# Changing an antibody Fv against a carrier domain-containing protein

The starting design is an antibody Fv that sits on a mostly helical face of its target, a carrier domain-containing protein from the Terrabacteria group. All structures and binding effects described here are computed, and none has been measured in a laboratory.

Target sequence: MADERNEVLDAIRTRVASLTGKDASEFSEDTSFKDLQLKSVQYSQLTTYLEDEFDAEVPYMTFRRKETFGDAADYVVELLDM

Starting design: VH: QVQLTESGPGLVAPSQSLSITCTVSGFSLSDKDMHWVRQPPGKGLEWLVVISSDGDESYNSALKSRLSISKDNSKSQVFLKMNSLQTDDTAMYYCARSRAFDYWGQGTTLTVSS VL: DIELTQSPATLSVTPGDSVSLSCRASQSVGKWLHWYQQKSHESPRLLIKYAKRLESGIPSRFSGSGSGTDFTLSINSVETEDFGMYFCQQEASLPLTFGGGTKLEIK

Here is the predicted structure of the unmutated complex.
């Protein structure tokens, strides 16, 4: 659902904002993870937060390969609908 | 059921090296970050190092020159090595999972004494 | 490094009292703060994640509040099994750091 996808996008933006020291409003579904240069430990901070927020397992290696926030959100929504 | 178990030498002389092992069960090391945290007797907790599920490492900069971490996913083991031990390295050493540390081992005591 | 200052260092109470433990960060950590309990001769136990989220299996008498630099762990009607050390920990930035702890002891 669009609401569910937006909730996941908001959670991604929130955690990435804290990890980068930037404002969440700087990020959109088109934001590329590669441009952020996050360390692996920061990616796991993000996936752990998403698991806790949505009460789901979020496979790290698959999540890690998503290019944009939108792609990552689509993946998490797919996990929630299973 | 998730379990973490540390094993180490117990007593080590100054200037020697520490090697300790964390053996895990109930999850795969390819899925979770693993950390080492120490606690000197009667004192607080100090984070040392993390190894990520994909193998990347991040160290507490105060100790980075003396620490190394590695793991063997197939053996479900995480390894900590610390060089140039001094008496103030005496502590309980814990491995812990993730980073809200939801699971901790029982700890292994290291005493650095001549 | 982000320094976490816990107060008081020791809190002496009678079972049934309600208490609040403070953790203050040297700079904002947002909501990225966790609370642990450690009883004598035991490993730490996670109580609360992300300032306010109660960990599964933790009694509801425990609660967390705060954001930014000021955080509180509250215990409503302390039970005898609650005595021990309490630590806060931030995960806003590396290195991960812990507070010095608050000892909750029987009056």
């Amino acid at each position: 659902m669009a609401d569910e996808r937006n909730e996941v996008l908001d959670a991604i933006r929130t955690r990435v904002a804290s990890l980068t020291g930037k404002d969440a409003s700087e990020f959109s579904e088109d934001t590329s993870f590669k441009d952020l240069q996050l360390k692996s430990v920061q990616y796991s901070q993000l996936t752990t937060y998403l698991e806790d927020e949505f009460d789901a397992e979020v496979p790290y290696m698959t999540f890690r390969r998503k290019e944009t926030f939108g792609d990552a959100a689509d993946y998490v929504v797919e996990l929630l609908d299973m | 059921q998730v379990q973490l178990t540390e094993s180490g030498p117990g007593l080590v002389a100054p200037s020697q090296s520490l090697s300790i092992t964390c053996t895990v069960s109930g999850f795969s090391l390819s899925d979770k970050d693993m950390h080492w945290v120490r606690q000197p007797p009667g004192k607080g907790l100090e984070w040392l190092v993390v190894i990520s599920s994909d193998g990347d490492e991040s160290y507490n900069s105060a100790l980075k020159s003396r620490l190394s971490i590695s793991k063997d996913n197939s053996k479900s083991q995480v390894f900590l090595k610390m060089n140039s031990l001094q008496t103030d390295d005496t502590a309980m050493y814990y491995c812990a999972r993730s980073r809200a540390f939801d699971y901790w081992g029982q700890g292994t005591t290291l005493t650095v004494s001549s | 490094d982000i320094e976490l200052t816990q107060s008081p260092a020791t809190l002496s109470v009678t079972p049934g009292d309600s208490v609040s433990l403070s953790c203050r960060a040297s700079q904002s950590v947002g909501k990225w703060l966790h609370w642990y309990q450690q009883k004598s001769h035991e490993s730490p136990r996670l109580l609360i994640k992300y300032a306010k989220r109660l960990e599964s299996g933790i009694p509801s008498r425990f609660s967390g509040s705060g954001s930014g630099t000021d955080f509180t762990l509250s215990i409503n009607s302390v039970e005898t099994e609650d005595f021990g050390m309490y630590f806060c920990q931030q995960e806003a930035s590396l290195p991960l750091t812990f507070g010095g702890g608050t000892k909750l002891e029987i009056k």

Binder residues are marked HC for the heavy chain or LC for the light chain, and unmarked residues belong to the target. Numbering is sequential along each chain.

In CDR-H2, HC Ser52, HC Asp54 and HC Asp56 gather around target Ser40. HC Asp54 also reaches Tyr60 and Arg64, while HC Val50 rests on Val41. In CDR-H1, HC Lys32 pairs with Glu51 and HC Asp33 hydrogen-bonds to Ser44. HC Arg99 of CDR-H3 lies against Val41 and Gln45.

On the other half of the interface, LC Trp32 sits among target Thr14, Arg15, Ser18 and Tyr49. LC Lys31, LC Lys49, LC Tyr50 and LC Arg53 cover the patch formed by Tyr49, Asp52 and Glu53, and LC Glu91 forms a salt bridge with Arg15. Each variant is made from the best design so far, called the incumbent, and compared with it.

## 1. HC S53K and HC D56E

Going by predicted binding, would I regret ordering HC S53K with HC D56E?

Result: No, predicted binding improves, and the variant becomes the incumbent. HC Ser53 only grazes target Tyr60, whereas the longer lysine lies against it. HC Glu56 keeps the aspartate's contacts with Ser40 and adds a hydrogen bond to its backbone, although HC Lys32 loses its salt bridge to Glu51. Extra reach may suit this loop, but neither change can be credited alone.

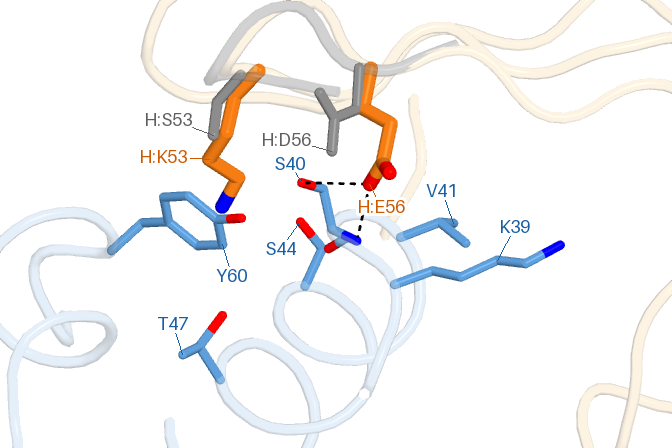
HC S53K and HC D56E near target Ser40 and Tyr60, with old side chains in gray, new ones in orange and target residues in blue. Throughout, dashed lines are the polar contacts of just the one model drawn; some don't hold up in repeat predictions, and the text doesn't count them.

## 2. HC D54E

Could you tell me whether HC D54E improves predicted affinity for the target?

Result: Yes, predicted affinity improves, and the change is carried forward. Like the aspartate, HC Glu54 hydrogen-bonds to Ser40 and Tyr60, rests on Tyr60 and pairs with Arg64. It now also presses against Ser40, to which HC Ser52 gains a hydrogen bond, while LC Lys49 loses its packing against Asp52. The extra methylene probably lets the loop fit Ser40 more closely while preserving the charge pair.

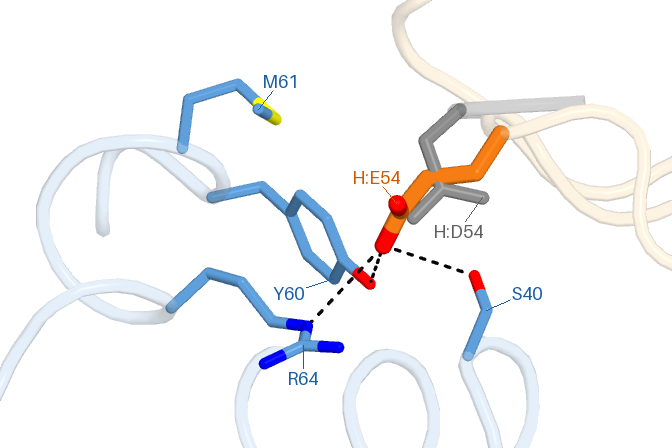
HC D54E with target Ser40, Tyr60 and Arg64.

## 3. LC Y50S and LC R53E

My supervisor asks: is the version with LC Y50S and LC R53E expected to bind better than the incumbent?

Result: No, it is predicted to be a far poorer binder and is dropped. In the incumbent's CDR-L2, LC Tyr50 lies against Tyr49 and Asp52 and hydrogen-bonds to the latter. LC Arg53 bonds to the Asp52 backbone and pairs with Glu53. The variant cannot be placed reliably on the target. Losing the ring could hurt, as could bringing a negative charge to an acidic patch, and the two effects are not separated here.

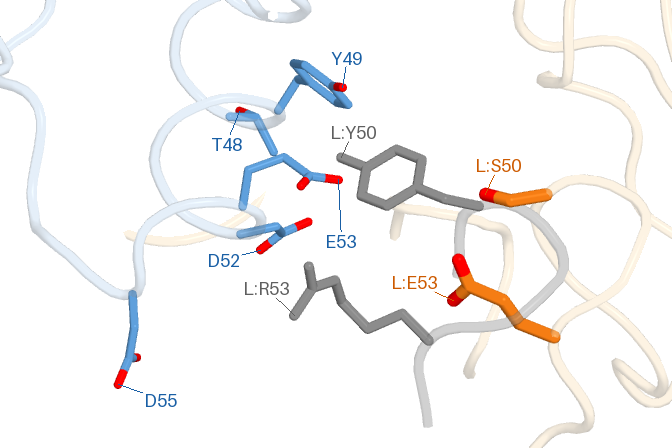
LC Y50S and LC R53E with target Tyr49, Asp52 and Glu53.

## 4. HC E56R and LC Y50F

In which direction would you predict HC E56R with LC Y50F to shift affinity?

Result: Downward; predicted affinity drops sharply, and the incumbent stands. No dependable bound structure emerges, so only the old contacts can guide us. Arginine reverses the charge of HC Glu56, which bonds to the Ser40 backbone, and phenylalanine lacks the hydroxyl that LC Tyr50 offers Asp52. Either change, or both, could be responsible.

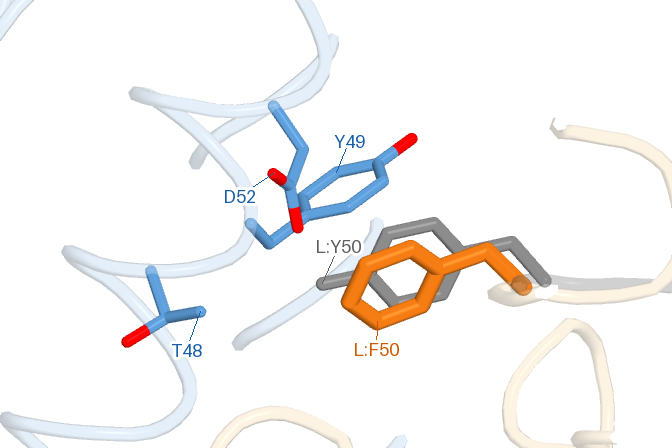
LC Y50F with target Thr48, Tyr49 and Asp52, the variant overlaid on the earlier design's pose.

## 5. LC W32L

Should the LC W32L variant be considered a downgrade from the incumbent?

Result: Yes, it is a large predicted downgrade and is not kept. LC Trp32 in CDR-L1 spans Thr14, Arg15, Ser18 and Tyr49 and hydrogen-bonds to Ser18. With leucine, the binding arrangement is uncertain. A smaller aliphatic side chain presumably cannot cover the same surface, and it has no hydrogen-bond donor.

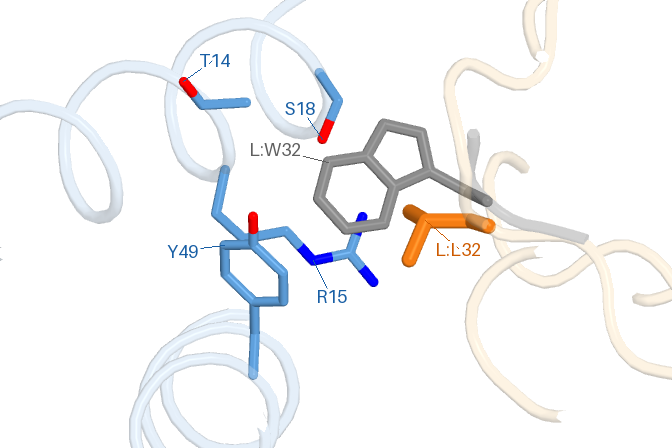
LC W32L with target Thr14, Arg15, Ser18 and Tyr49, the variant overlaid on the earlier design's pose.

## 6. HC D33V

Is HC D33V something I'd regret ordering, binding-wise?

Result: Probably; predicted binding gets much worse, so the aspartate stays. HC Asp33 hydrogen-bonds to Ser44, which valine hardly reaches, and HC Glu54 also loses its packing against Ser40. The likely cost is that a nonpolar branch leaves the target serine without its polar partner.

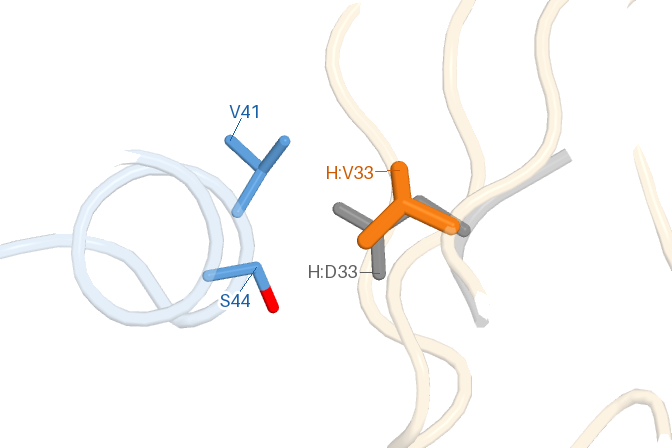
HC D33V with target Val41 and Ser44.

## 7. HC E56Q

Would you kindly tell me whether HC E56Q improves the computed affinity?

Result: No, computed affinity drops, and the glutamate is retained. Glutamine preserves both the packing against Ser40 and the bond to its backbone. Elsewhere, HC Glu54 loses its hydrogen bond to Ser40, and LC Lys49 regains packing against Asp52. Because the two side chains are so alike in shape, negative charge may matter here, perhaps through nearby target Lys39, although no salt bridge to it appears.

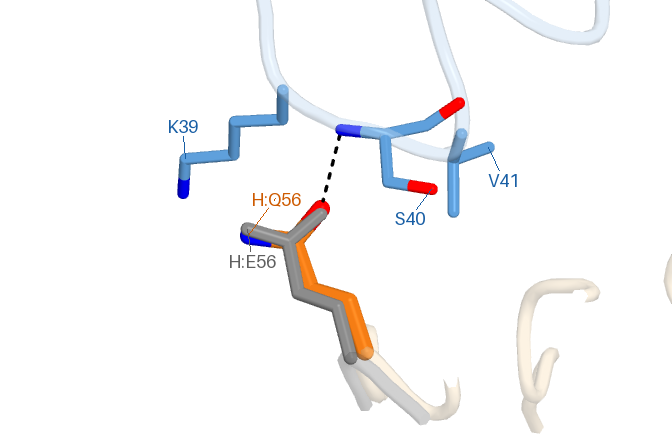
HC E56Q with target Lys39, Ser40 and Val41.

## 8. LC Y50F

Could you help me check whether LC Y50F alone gives a better predicted binder than the incumbent?

Result: No, it gives a far poorer one in the prediction and is set aside. Phenylalanine still lies against Tyr49 and Asp52, but the hydrogen bond to Asp52 is gone. Only the hydroxyl has been removed, which suggests that the target carboxylate needs a donor when a ring covers it. This change could account for the outcome of variant 4 by itself, leaving the effect of HC E56R unknown.

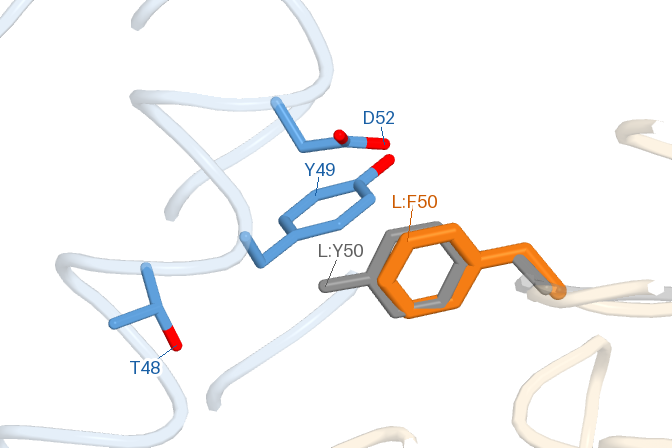
LC Y50F with target Thr48, Tyr49 and Asp52.

## 9. LC A92S

Which way is LC A92S predicted to move affinity?

Result: Neither way; predicted affinity is about the same, and the incumbent remains. Alanine and serine both merely brush Ser18. This CDR-L3 position seems too peripheral for an added hydroxyl to find a partner.

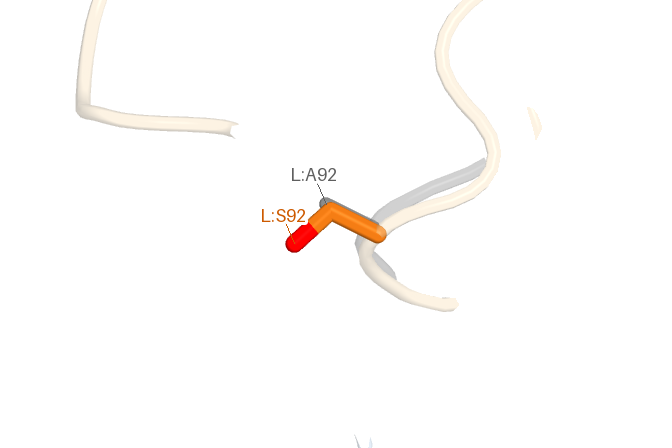
LC A92S, with no target residue close enough to be drawn.

## 10. LC Y50M

We would like to know: does LC Y50M count as a downgrade?

Result: Yes, it is a predicted downgrade, and tyrosine stays. Methionine maintains the packing against Tyr49 and Asp52 but loses the hydrogen bond to Asp52, and LC Trp32 loses its bond to Ser18. This again points to the tyrosine hydroxyl. The contacts do not explain why methionine costs less than phenylalanine.

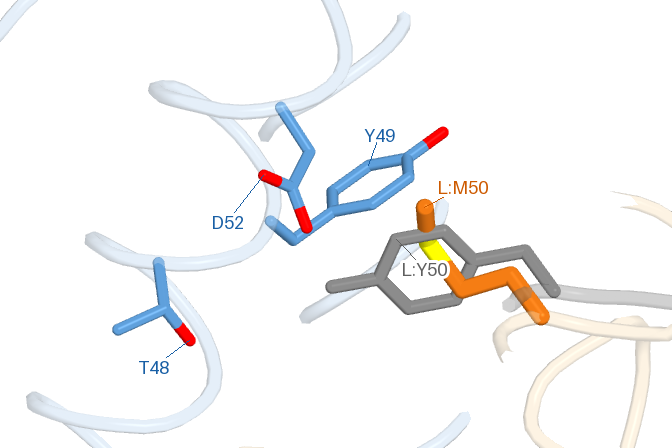
LC Y50M with target Thr48, Tyr49 and Asp52.

## 11. LC Y50K

As far as binding goes, would I be sorry to have ordered LC Y50K?

Result: Probably; binding is expected to be much worse, and the change is dropped. Lysine might seem a natural partner for Asp52, yet the variant finds no convincing position on the target. A flexible, positively charged chain apparently cannot replace a ring that both covers Tyr49 and holds a hydroxyl toward Asp52.

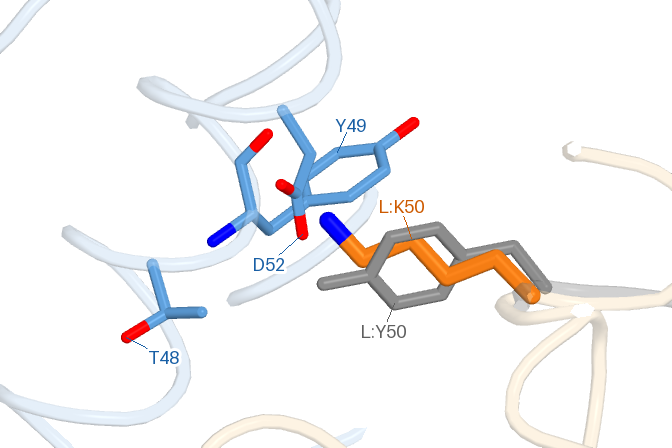
LC Y50K with target Thr48, Tyr49 and Asp52, the variant overlaid on the earlier design's pose.

## 12. HC R99S

May I ask whether HC R99S improves this binder's predicted affinity?

Result: Yes, predicted affinity improves greatly, and the variant becomes the incumbent. Just before this change, HC Arg99 simply rests against Gln45, with no hydrogen bond or salt bridge to the target. Serine keeps that contact, and HC Asp33 now settles against Val41. Removing a bulky, unpaired charge may let the surfaces meet more easily, though the modest shift in contacts does not fully explain so large a gain.

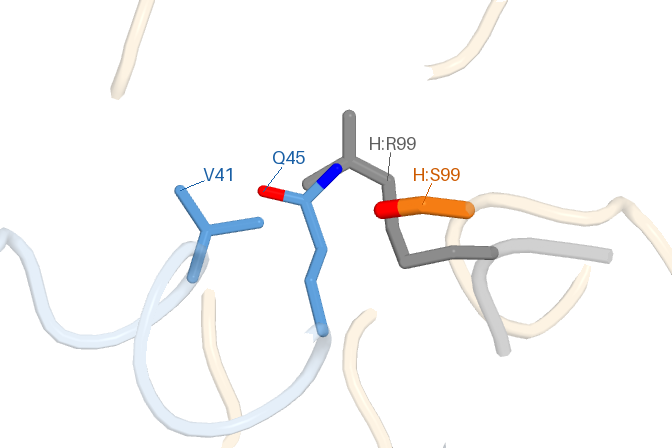
HC R99S with target Val41 and Gln45.

## 13. HC D33K

My supervisor would like this checked: is the HC D33K version predicted to outperform the incumbent?

Result: No, it is a far poorer binder as modelled and is discarded. HC Asp33 touches Val41 and hydrogen-bonds to Ser44, whereas lysine bonds to the Val41 backbone and only leans on Ser44. HC Ser99 shifts from Gln45 to Thr48, HC Glu54 loses packing against Ser40, and LC Glu91 gains a backbone hydrogen bond to Gln45. Valine and lysine both forfeit the Ser44 bond, suggesting that this site needs a short hydrogen-bond acceptor.

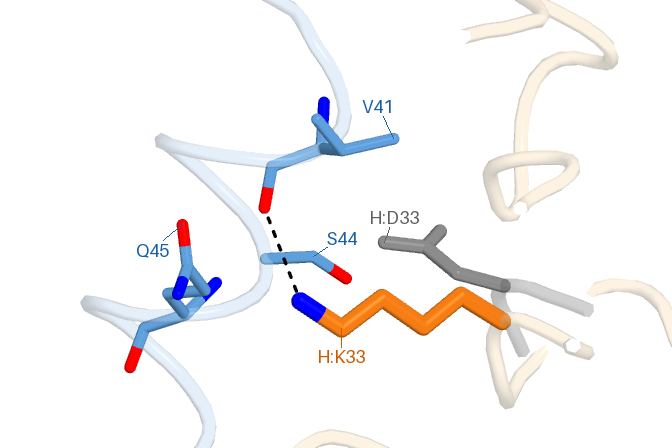
HC D33K with target Val41, Ser44 and Gln45.

## 14. HC S52A

What direction do you predict for the affinity shift from HC S52A?

Result: Neither up nor down; affinity is expected to be about unchanged, so the incumbent holds. Alanine stays against Ser40 but gives up the serine's hydrogen bond. HC Asp33 and HC Glu54 lose packing against Val41 and Ser40, respectively. Meanwhile HC Glu56 meets Lys39, LC Lys49 closes on Asp52, and the LC Glu91 backbone bonds to Gln45. The lost bond may be dispensable, or these gains may offset it.

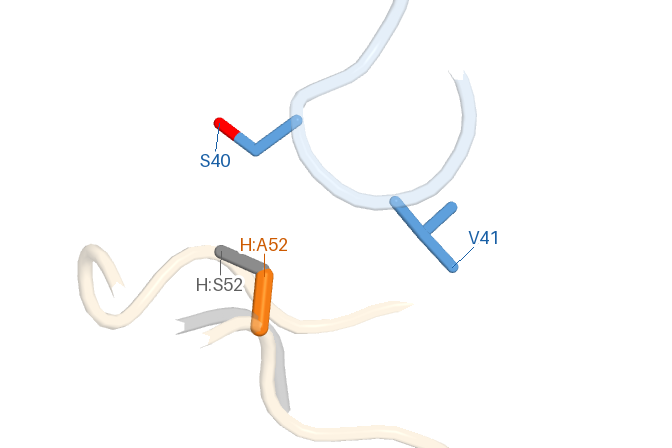
HC S52A with target Ser40 and Val41.

## 15. LC E91N

Should we regard LC E91N as a step down from the incumbent?

Result: Yes, it is a step down in predicted binding, and glutamate is kept. LC Glu91 forms a salt bridge and a backbone hydrogen bond with Arg15, and it both bonds to and lies against Gln45. Asparagine hydrogen-bonds to both residues but loses the salt bridge and the packing. Neutral bonds from a shorter side chain seem an incomplete substitute for charge and reach.

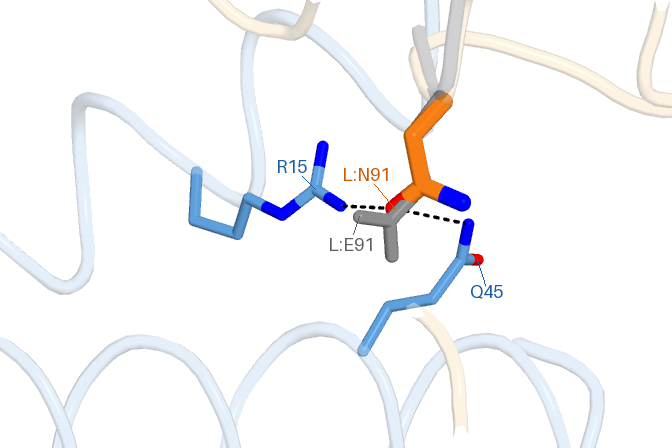
LC E91N with target Arg15 and Gln45.

## 16. LC W32R

If binding is my concern, would I regret an order for LC W32R?

Result: Probably; modelled binding is much worse, and tryptophan stays. The prediction yields no trustworthy complex. Arginine is large and can donate hydrogen bonds, but it lacks the broad indole face and would put a positive charge beside target Arg15. Together with the leucine result, this suggests that the surface from Thr14 to Ser18, along with Tyr49, suits a large aromatic ring.

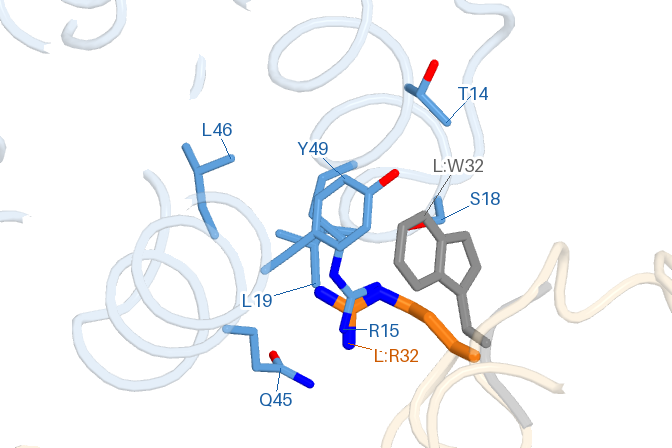
LC W32R with target Thr14, Arg15, Ser18 and Tyr49, the variant overlaid on the earlier design's pose.

## 17. LC L94Y

Could you please tell me whether LC L94Y raises predicted affinity?

Result: No, predicted affinity is about steady, and the change is not adopted. LC Leu94 scarcely meets Val41, while tyrosine rests against it. LC Lys49 gains packing against Asp52, and the LC Glu91 backbone bonds to Gln45. However, HC Asp33 loses its contact with Val41, HC Ser52 its packing against Ser40, and HC Glu54 its hydrogen bond to Ser40. The larger ring appears to trade one set of contacts for another.

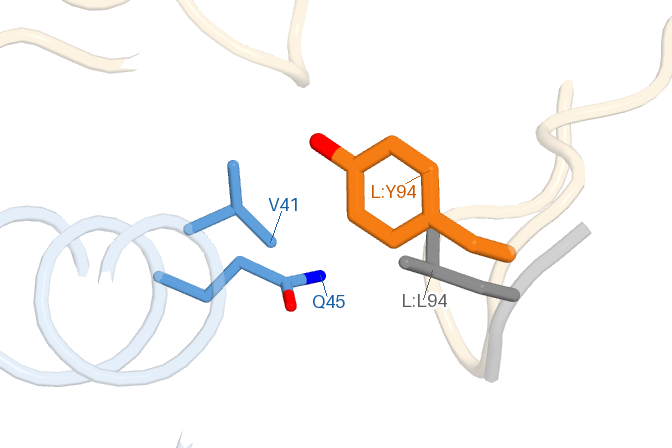
LC L94Y with target Val41 and Gln45.

## The final design

The best design is variant 12, which carries HC S53K, HC D54E, HC D56E and HC R99S with an unchanged light chain. It is predicted to bind far better than the starting design, and its interface is modelled with confidence.

Final design: VH: QVQLTESGPGLVAPSQSLSITCTVSGFSLSDKDMHWVRQPPGKGLEWLVVISKEGEESYNSALKSRLSISKDNSKSQVFLKMNSLQTDDTAMYYCARSSAFDYWGQGTTLTVSS VL: DIELTQSPATLSVTPGDSVSLSCRASQSVGKWLHWYQQKSHESPRLLIKYAKRLESGIPSRFSGSGSGTDFTLSINSVETEDFGMYFCQQEASLPLTFGGGTKLEIK

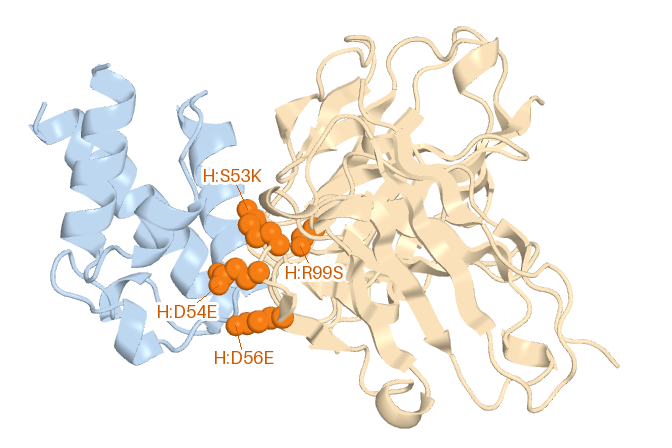
The whole final complex, with the target in pale blue, the binder in pale orange and side chains that differ from the start as orange spheres.

## What this target wants from a binder

On the light chain, the predictions favor aromatic side chains that also donate a hydrogen bond: LC Trp32 at target Ser18 and its neighbors, and LC Tyr50 at Tyr49 and Asp52. They also favor the negative charge of LC Glu91 opposite Arg15.

On the heavy chain, they favor HC Asp33 facing Ser44, the long acidic side chains of HC Glu54 and HC Glu56 around Ser40, and the small, neutral HC Ser99 beside Gln45. HC Lys53 lies against Tyr60, although its own contribution is never isolated. There is some freedom at HC Ser52, LC Ala92 and LC Leu94, where the changes tried make little predicted difference.

The predictions argue against replacing either light-chain aromatic, even with phenylalanine in place of LC Tyr50. They likewise disfavor removing the acidic group of HC Asp33, HC Glu56 or LC Glu91, and keeping a bulky arginine at HC position 99.